# Side-chain swaps in a minibinder for an anti-anti-sigma factor

The target is an anti-anti-sigma factor from Lentisphaerota.

Target sequence: MLLNISITSTGNEIRVKVAEQINFSNAAAFDQELLSVYGDTSKNIILDFTELDYISSAGLRSLIMCSKELAVNNKKLRCVLKKSSKIKNIFYLAGLYSVLNIEEI

Starting minibinder: MKLSKKERKEILEYLMPFAKDEAKETAKAGKGKEEVKSFLAKMRKRFIELVGEENNEEIAKFFNDLTEEVFKIVEEVEKQ

Folding the sequences together gives this model.
């Protein structure tokens, strides 16, 4: 399954939208896309997961690492979920609410 | 109880593919059944903390069954 990812840059923000799934077959591609985003700019990053239905443990590890790297450089990693999101509970289980700046819409 | 019955069902349904993906990653990294078992034990512990129950036969059966399924995945990847 190919990664359904869209990256847009406006002002001081980079918006990374991922739809469908971050799973075993595409988690490495997701990691590389994140590296290219936070390695190439000092802009604030917004992860738009409002259409994301699933994220694997490898995908979660990429989010945690990205958050740690940004925090070292005093940058924000913001994540947007729907209140009805399927991935919300795994974020609770994995402790991501203490690591990411999660906004539910 | 901290989670509704609907929320519990949704988490368990999510954990199925989540554990299978982790089993594949673990096996491709050259690790085995012990590492996958440890991962599942941690997930079970976290799940029980959210449900607020110390002992639940249905939860135990779910995780035992899932452990057997992911062991098969580890074995299949190791054969490749």
């Amino acid at each position: 399954m190919l990664l359904n990812i869209s990256i847009t840059s406006t002002g001081n923000e980079i918006r990374v939208k991922v739809a469908e799934q971050i799973n075993f077959s595409n988690a490495a591609a997701f990691d590389q896309e994140l590296l290219s985003v936070y390695g190439d700019t000092s802009k604030n990053i917004i992860l738009d997961f409002t259409e994301l239905d699933y994220i694997s443990s490898a995908g979660l590890r990429s989010l945690i690492m990205c958050s740690k790297e940004l925090a070292v450089n005093n940058k924000k990693l913001r994540c947007v979920l729907k209140k009805s999101s399927k991935i919300k509970n795994i974020f609770y289980l994995a402790g991501l609410y203490s690591v990411l700046n999660i906004e539910e819409i | 109880m901290k989670l509704s019955k609907k929320e519990r069902k949704e988490i368990l349904e999510y954990l199925m593919p989540f554990a299978k993906d982790e089993a594949k990653e673990t096996a491709k990294a050259g690790k085995g059944k012990e590492e996958v078992k440890s991962f599942l034990a941690k997930m079970r512990k976290r799940f029980i903390e959210l449900v607020g129950e110390e002992n639940n036969e249905e939860i135990a059966k779910f995780f035992n069954d899932l452990t057997e399924e992911v062991f098969k995945i580890v074995e299949e990847v190791e054969k490749q």

All structures and outcomes here come from computational prediction, and no affinity has been measured.

## Trial 1: T67E

Binder T67, in helix 3, has no steady contact with the target. Swapping it for glutamate leaves predicted binding about the same. E67 makes no lasting contact either, which probably explains the indifference, although a few contacts of binder F18 and D21 drop away. The starting design remains the parent sequence, the best so far, on which the next swap is made.

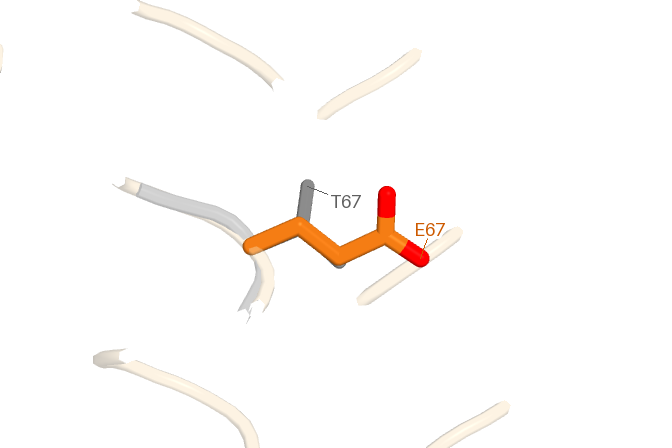
T67E, with the old binder laid onto the new pose: the old side chain is gray and the new one orange, while target residues, blue in these close-ups, are too distant to appear. Dashes in these pictures mark polar contacts in a single prediction; the discussion ignores those that don't recur across predictions.

## Trial 2: Y14E and K24V

Both swaps fall in binder helix 1. Y14 rests against target Y54, I87 and I90 and hydrogen-bonds to the backbone of I55, while binder K24 lies against target F24.

The variant is far less likely to bind, by the model, and is dropped. No reliable placement on the target emerges. Putting a charge beside hydrophobic residues is a plausible cause, but this trial cannot separate the two swaps.

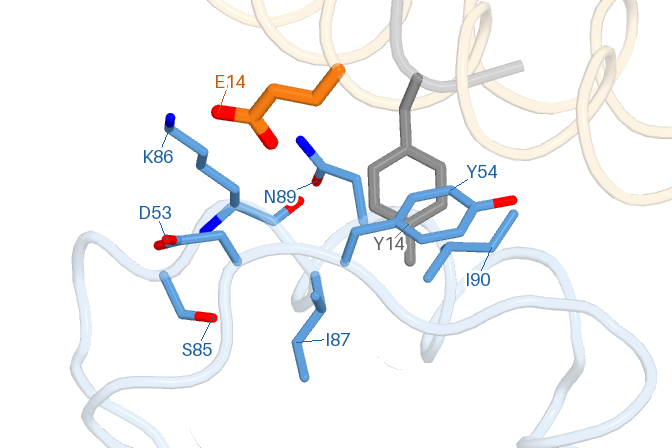
Y14E, laid onto the earlier design's pose, near target Y54, I87 and I90.

## Trial 3: E22K and K24M

In helix 1, binder E22 hydrogen-bonds to target S57 and forms a salt bridge with R61. Binder K24 touches target F24.

Together the swaps are predicted to weaken binding, so the parent sequence stays. The model cannot settle on a bound arrangement. A lysine facing R61 would turn attraction into repulsion, though K24M may also contribute.

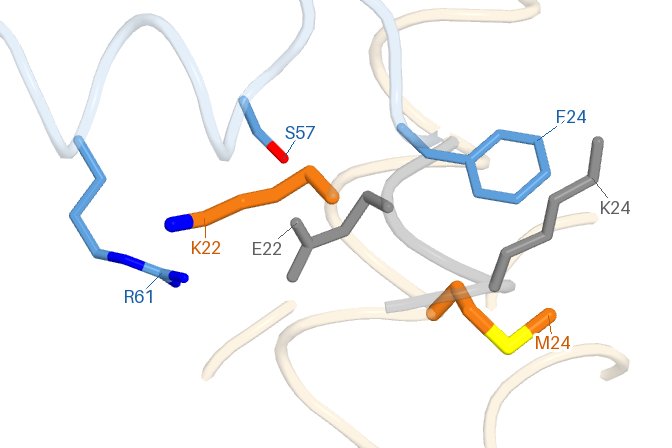
E22K and K24M with target F24, S57 and R61.

## Trial 4: L3P

L3 sits in a loop near the binder's N-terminus, without steady target contact. Proline here is expected to enhance affinity, and the variant becomes the parent sequence. P3 does not engage the target either, so contacts do not explain the gain. Proline restricts the backbone and may steady the lead-in to helix 1.

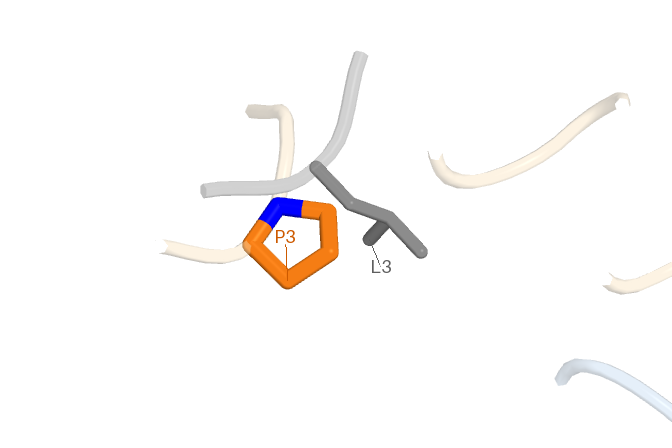
L3P, with no target residue near enough to draw.

## Trial 5: M16V and F47Y

Binder M16, in helix 1, makes no lasting target contact, and F47, in helix 2, only grazes target L93. With both swaps, computed binding goes up, and the pair joins L3P in the parent sequence.

V16 still has no steady partner, and Y47 still just brushes L93. Elsewhere, binder K28 gains contact with target F24. A subtle adjustment of the binder's helices could be responsible, but neither swap can be credited alone.

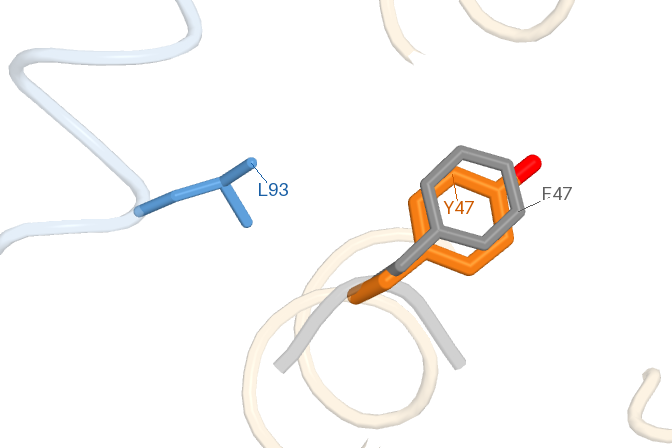
F47Y beside target L93.

## Trial 6: E49K

Binder E49 lies in helix 2 and has no steady partner on the target. Reversing its charge has little effect on predicted affinity, and the swap is not kept. K49 also stays free of the target, so the charge here probably matters little.

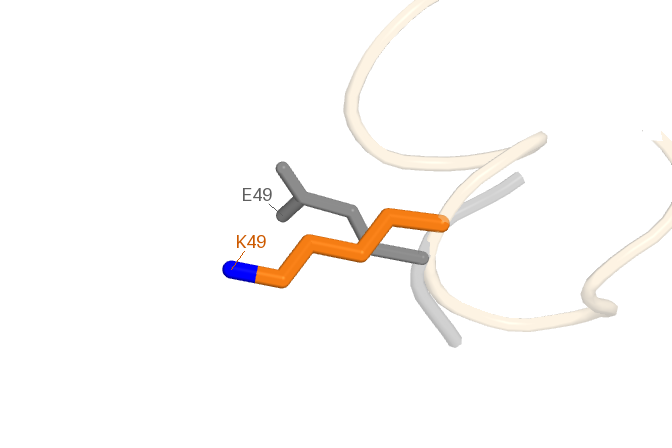
E49K, with no target residue close enough to show.

## Trial 7: P17M and F39L

Binder P17, in helix 1, nestles against target Y54 and hydrogen-bonds to it through the backbone. Binder F39, in helix 2, touches target S57. The pair of swaps is expected to reduce affinity greatly and is discarded.

M17 still touches Y54 but lacks the hydrogen bond, and L39 no longer reaches S57. Binder D21 and K24 lose their packing with target F24, and binder L50 leaves target L93. New contacts, from binder E22 to target S57 and binder E49 to target Y92, apparently do not compensate. Proline may shape helix 1 to fit Y54, although the loss could equally involve F39L.

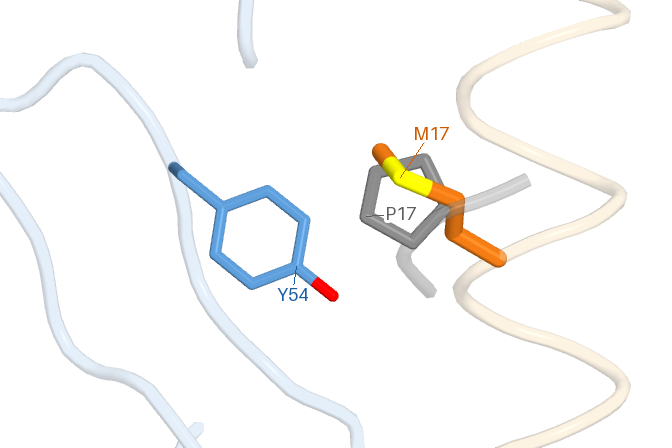
P17M next to target Y54.

## Trial 8: Y14E

This time Y14E is made alone. In the parent sequence, the binder's tyrosine lies among target Y54, K86, I87 and I90 and hydrogen-bonds to the I55 backbone.

Computed binding goes down sharply, and Y14 is retained. E14 only skims K86, and binder P17 and F18 lose their backbone hydrogen bonds to target Y54. Glutamate probably cannot replace a broad ring on this largely hydrophobic patch, even with a lysine nearby. This swap alone could account for the outcome of trial 2.

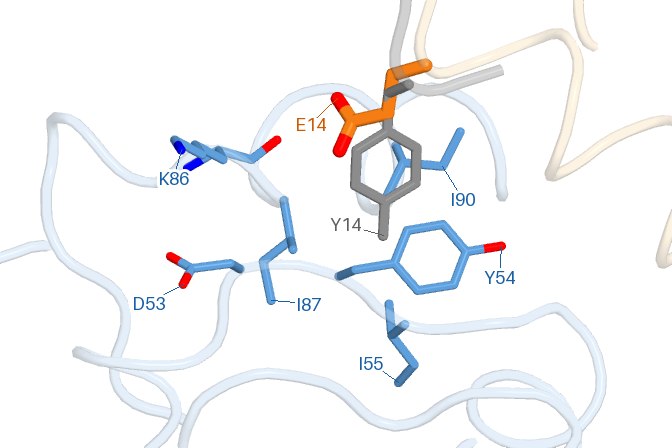
Y14E with target Y54, I55, K86, I87 and I90.

## Trial 9: F18R

From helix 1, binder F18 presses against target S56, S57, L60 and I90, and its backbone hydrogen-bonds to Y54. Arginine is predicted to weaken binding severely and is not adopted. The model finds no dependable pose. The likely difficulty is burying a charged group against L60 and I90, close to the target's positive R61.

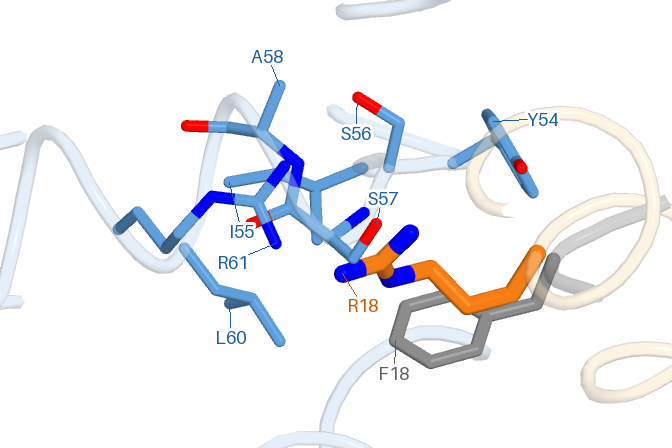
F18R, laid onto the earlier design's pose, near target S56, S57, L60 and R61.

## Trial 10: E22D

Binder E22 pairs with target R61 and hydrogen-bonds to S57. Aspartate keeps the charge on a shorter side chain.

The variant is much less likely to bind, by the model, so E22 stays. Yet D22 preserves both interactions and also packs against S57, while binder L15 and M43 gain contact with target L93. These contacts do not explain the drop. The shorter reach may strain the geometry, or aspartate may suit the helix less well.

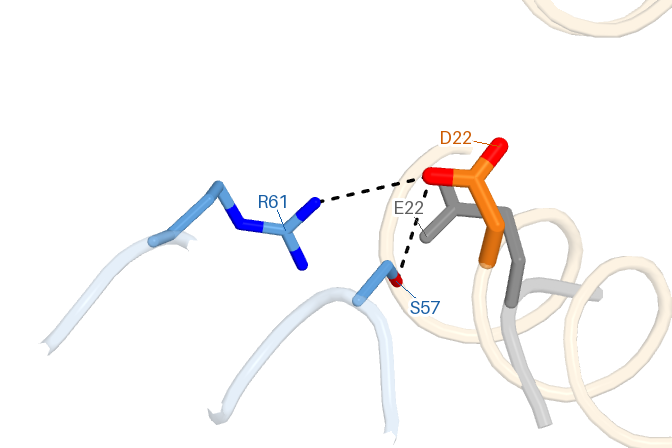
E22D with target S57 and R61.

## Trial 11: E25P

Binder E25, later in helix 1, lies against target F24 and A58. Proline is expected to reduce affinity by a wide margin and is left out.

The binder shifts, and P25 makes only glancing contact with target R61. Binder Y14 loses target I87, and binder P17 loses target Y54. Lacking a backbone NH, proline probably distorts the helix here, which would explain damage several turns away.

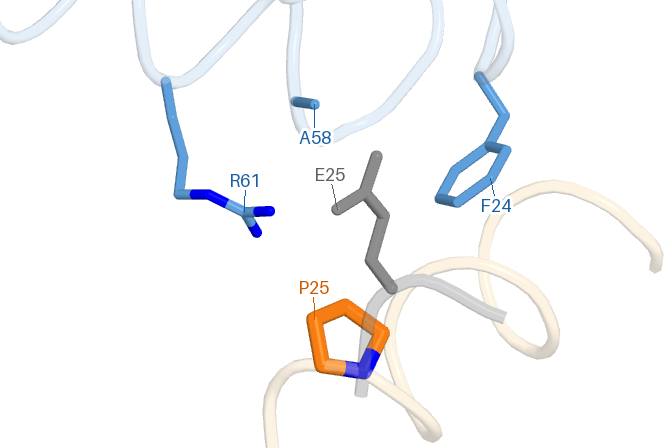
E25P with target F24, A58 and R61.

## Trial 12: I11H

Binder I11, early in helix 1, touches target N89. Histidine is predicted to strengthen binding and enters the parent sequence.

H11 keeps the N89 contact. Binder D21 gains a hydrogen bond to the backbone of target F24, and binder M43 and Y47 settle against target L93 as binder L50 leaves it. A polar ring may suit the asparagine better than isoleucine does, though the benefit could also come from these wider adjustments.

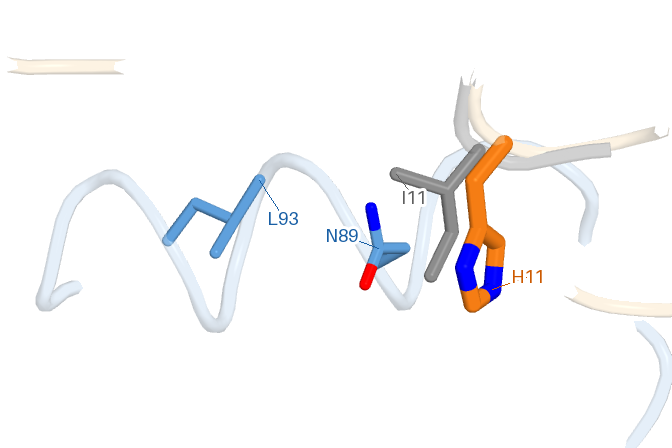
I11H near target N89 and L93.

## Trial 13: L15A

In the current parent sequence, binder L15 in helix 1 only brushes target I90. With alanine, computed binding goes down steeply, and leucine is kept.

The binder moves, bringing A15 against target L93. Binder H11 gains target Y92, and binder Y14 reaches target N89 but loses Y54, I87 and the I55 hydrogen bond. Leucine's bulk probably helps hold helix 1 in position, so slight direct contact need not mean a residue is dispensable.

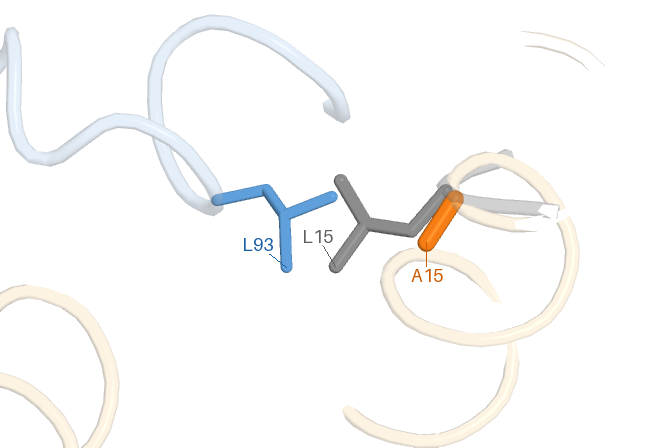
L15A beside target L93, with the old binder laid onto the new pose.

## Trial 14: D21W

Binder D21, in helix 1, touches target F24 and S56 and hydrogen-bonds to Y54 and the F24 backbone. Tryptophan is predicted to weaken binding greatly and is not carried forward.

In a shifted pose, W21 lies against target R61, I64 and M65. Binder H11 and Y14 find new partners, but Y14 loses target I87 and binder P17 loses target Y54. The large ring probably cannot fit the aspartate's site or reproduce its hydrogen bonds.

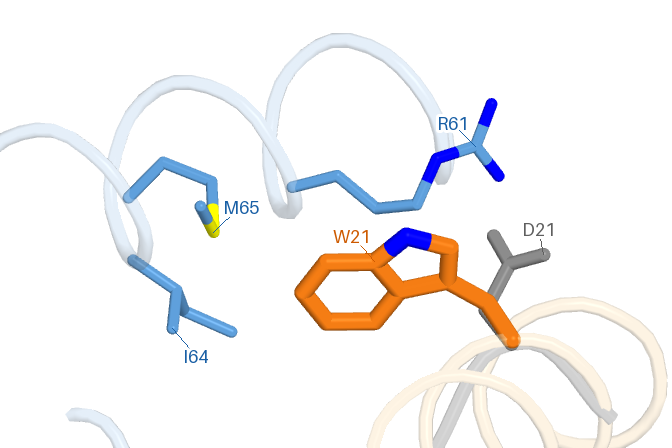
D21W with target R61, I64 and M65, the old binder laid onto the new pose.

## Trial 15: D21E

Here the same binder aspartate, set among target F24, Y54 and S56, is lengthened by one methylene. This too is expected to reduce affinity sharply, so D21 remains.

E21 still touches F24 and hydrogen-bonds to Y54, but loses S56 and the bond to the F24 backbone. Binder P17 loses its hydrogen bond to target Y54, binder K24 leaves target F24, and binder E25 leaves target A58. Taken with D21W, this suggests a site that needs a short hydrogen-bond acceptor, with charge alone being insufficient.

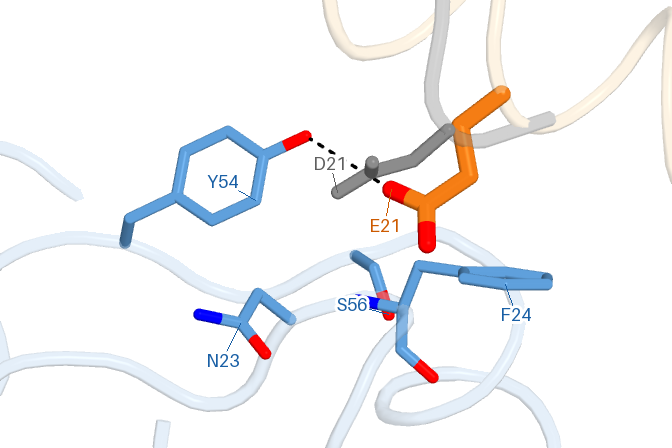
D21E among target N23, F24, Y54 and S56.

## Trial 16: D65K

Binder D65, in helix 3, has no lasting target contact. Lysine leaves computed binding essentially unchanged, and the parent sequence stands. K65 finds no partner either, which likely explains the tolerance, although binder F39 and M43 lose touch with target S57 and L93, respectively.

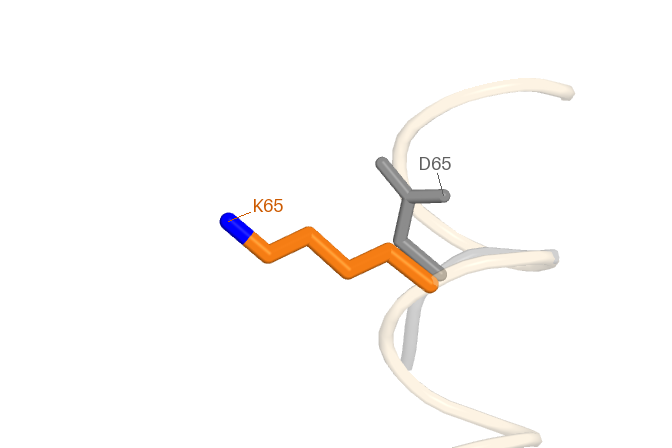
D65K, with no target residue near enough to appear.

## Trial 17: F18H and R46K

Binder F18 contacts target S56, S57, L60 and I90, with a backbone hydrogen bond to Y54. Binder R46, in helix 2, lies along target L93 and hydrogen-bonds to the backbone of Y92 and L93.

With both swaps, the design is far less likely to bind, by the model, and neither is kept. No trustworthy pose is found. Histidine is smaller and more polar than phenylalanine, and lysine offers fewer hydrogen-bond donors than arginine. Either could matter, though the first fits the result for F18R.

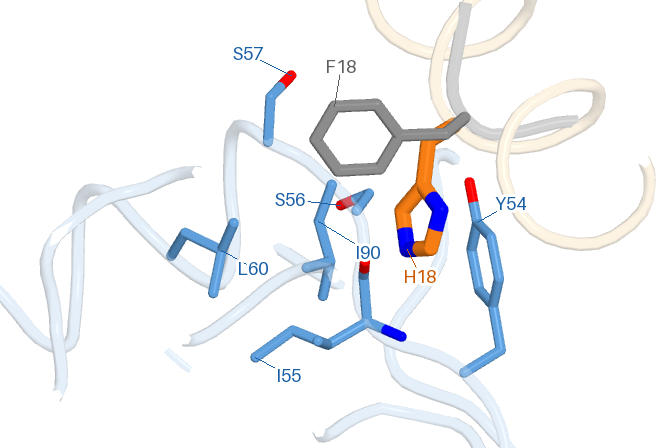
F18H, laid onto the earlier design's pose, near target S56, S57, L60 and I90.

## The final design and what the target wants

The best design comes from trial 12 and carries L3P, I11H, M16V and F47Y. It is predicted to bind far better than the starting design, with a confidently modelled interface.

Final sequence: MKPSKKERKEHLEYLVPFAKDEAKETAKAGKGKEEVKSFLAKMRKRYIELVGEENNEEIAKFFNDLTEEVFKIVEEVEKQ

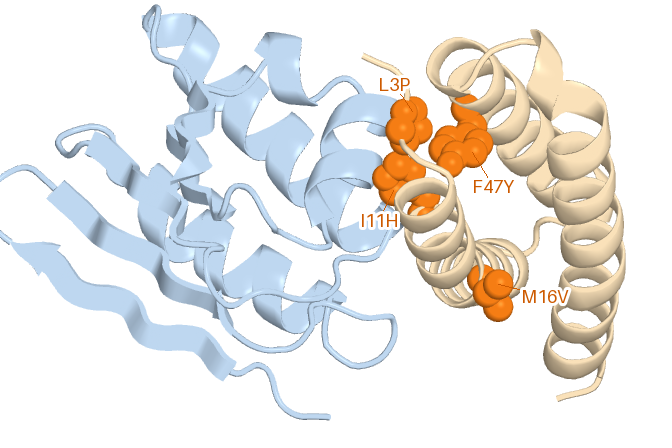
The final complex, with the target pale blue, the binder pale orange and side chains that differ from the start as orange spheres.

The predictions favor an interface carried by binder helix 1. They favor aromatic Y14 against target Y54, I87 and I90, and hydrophobic F18 against target L60 and I90, with a bulky L15 in support. The acidic positions appear to need particular lengths: aspartate at 21 for target Y54 and the F24 backbone, and glutamate at 22 for target S57 and R61. Histidine is preferred to isoleucine at 11, beside target N89.

Binder K24, E25 and K28 flank target F24, while M43, R46 and Y47 of helix 2 gather around target L93. Binder P17, F39 and R46 are worth preserving, although each was changed only as part of a pair.

The predictions argue against charged replacements at binder positions 14 and 18, trimming L15 to alanine, resizing D21 or E22, and proline at 25. Charge changes at 49, 65 and 67, which lack steady target contact, make little computed difference.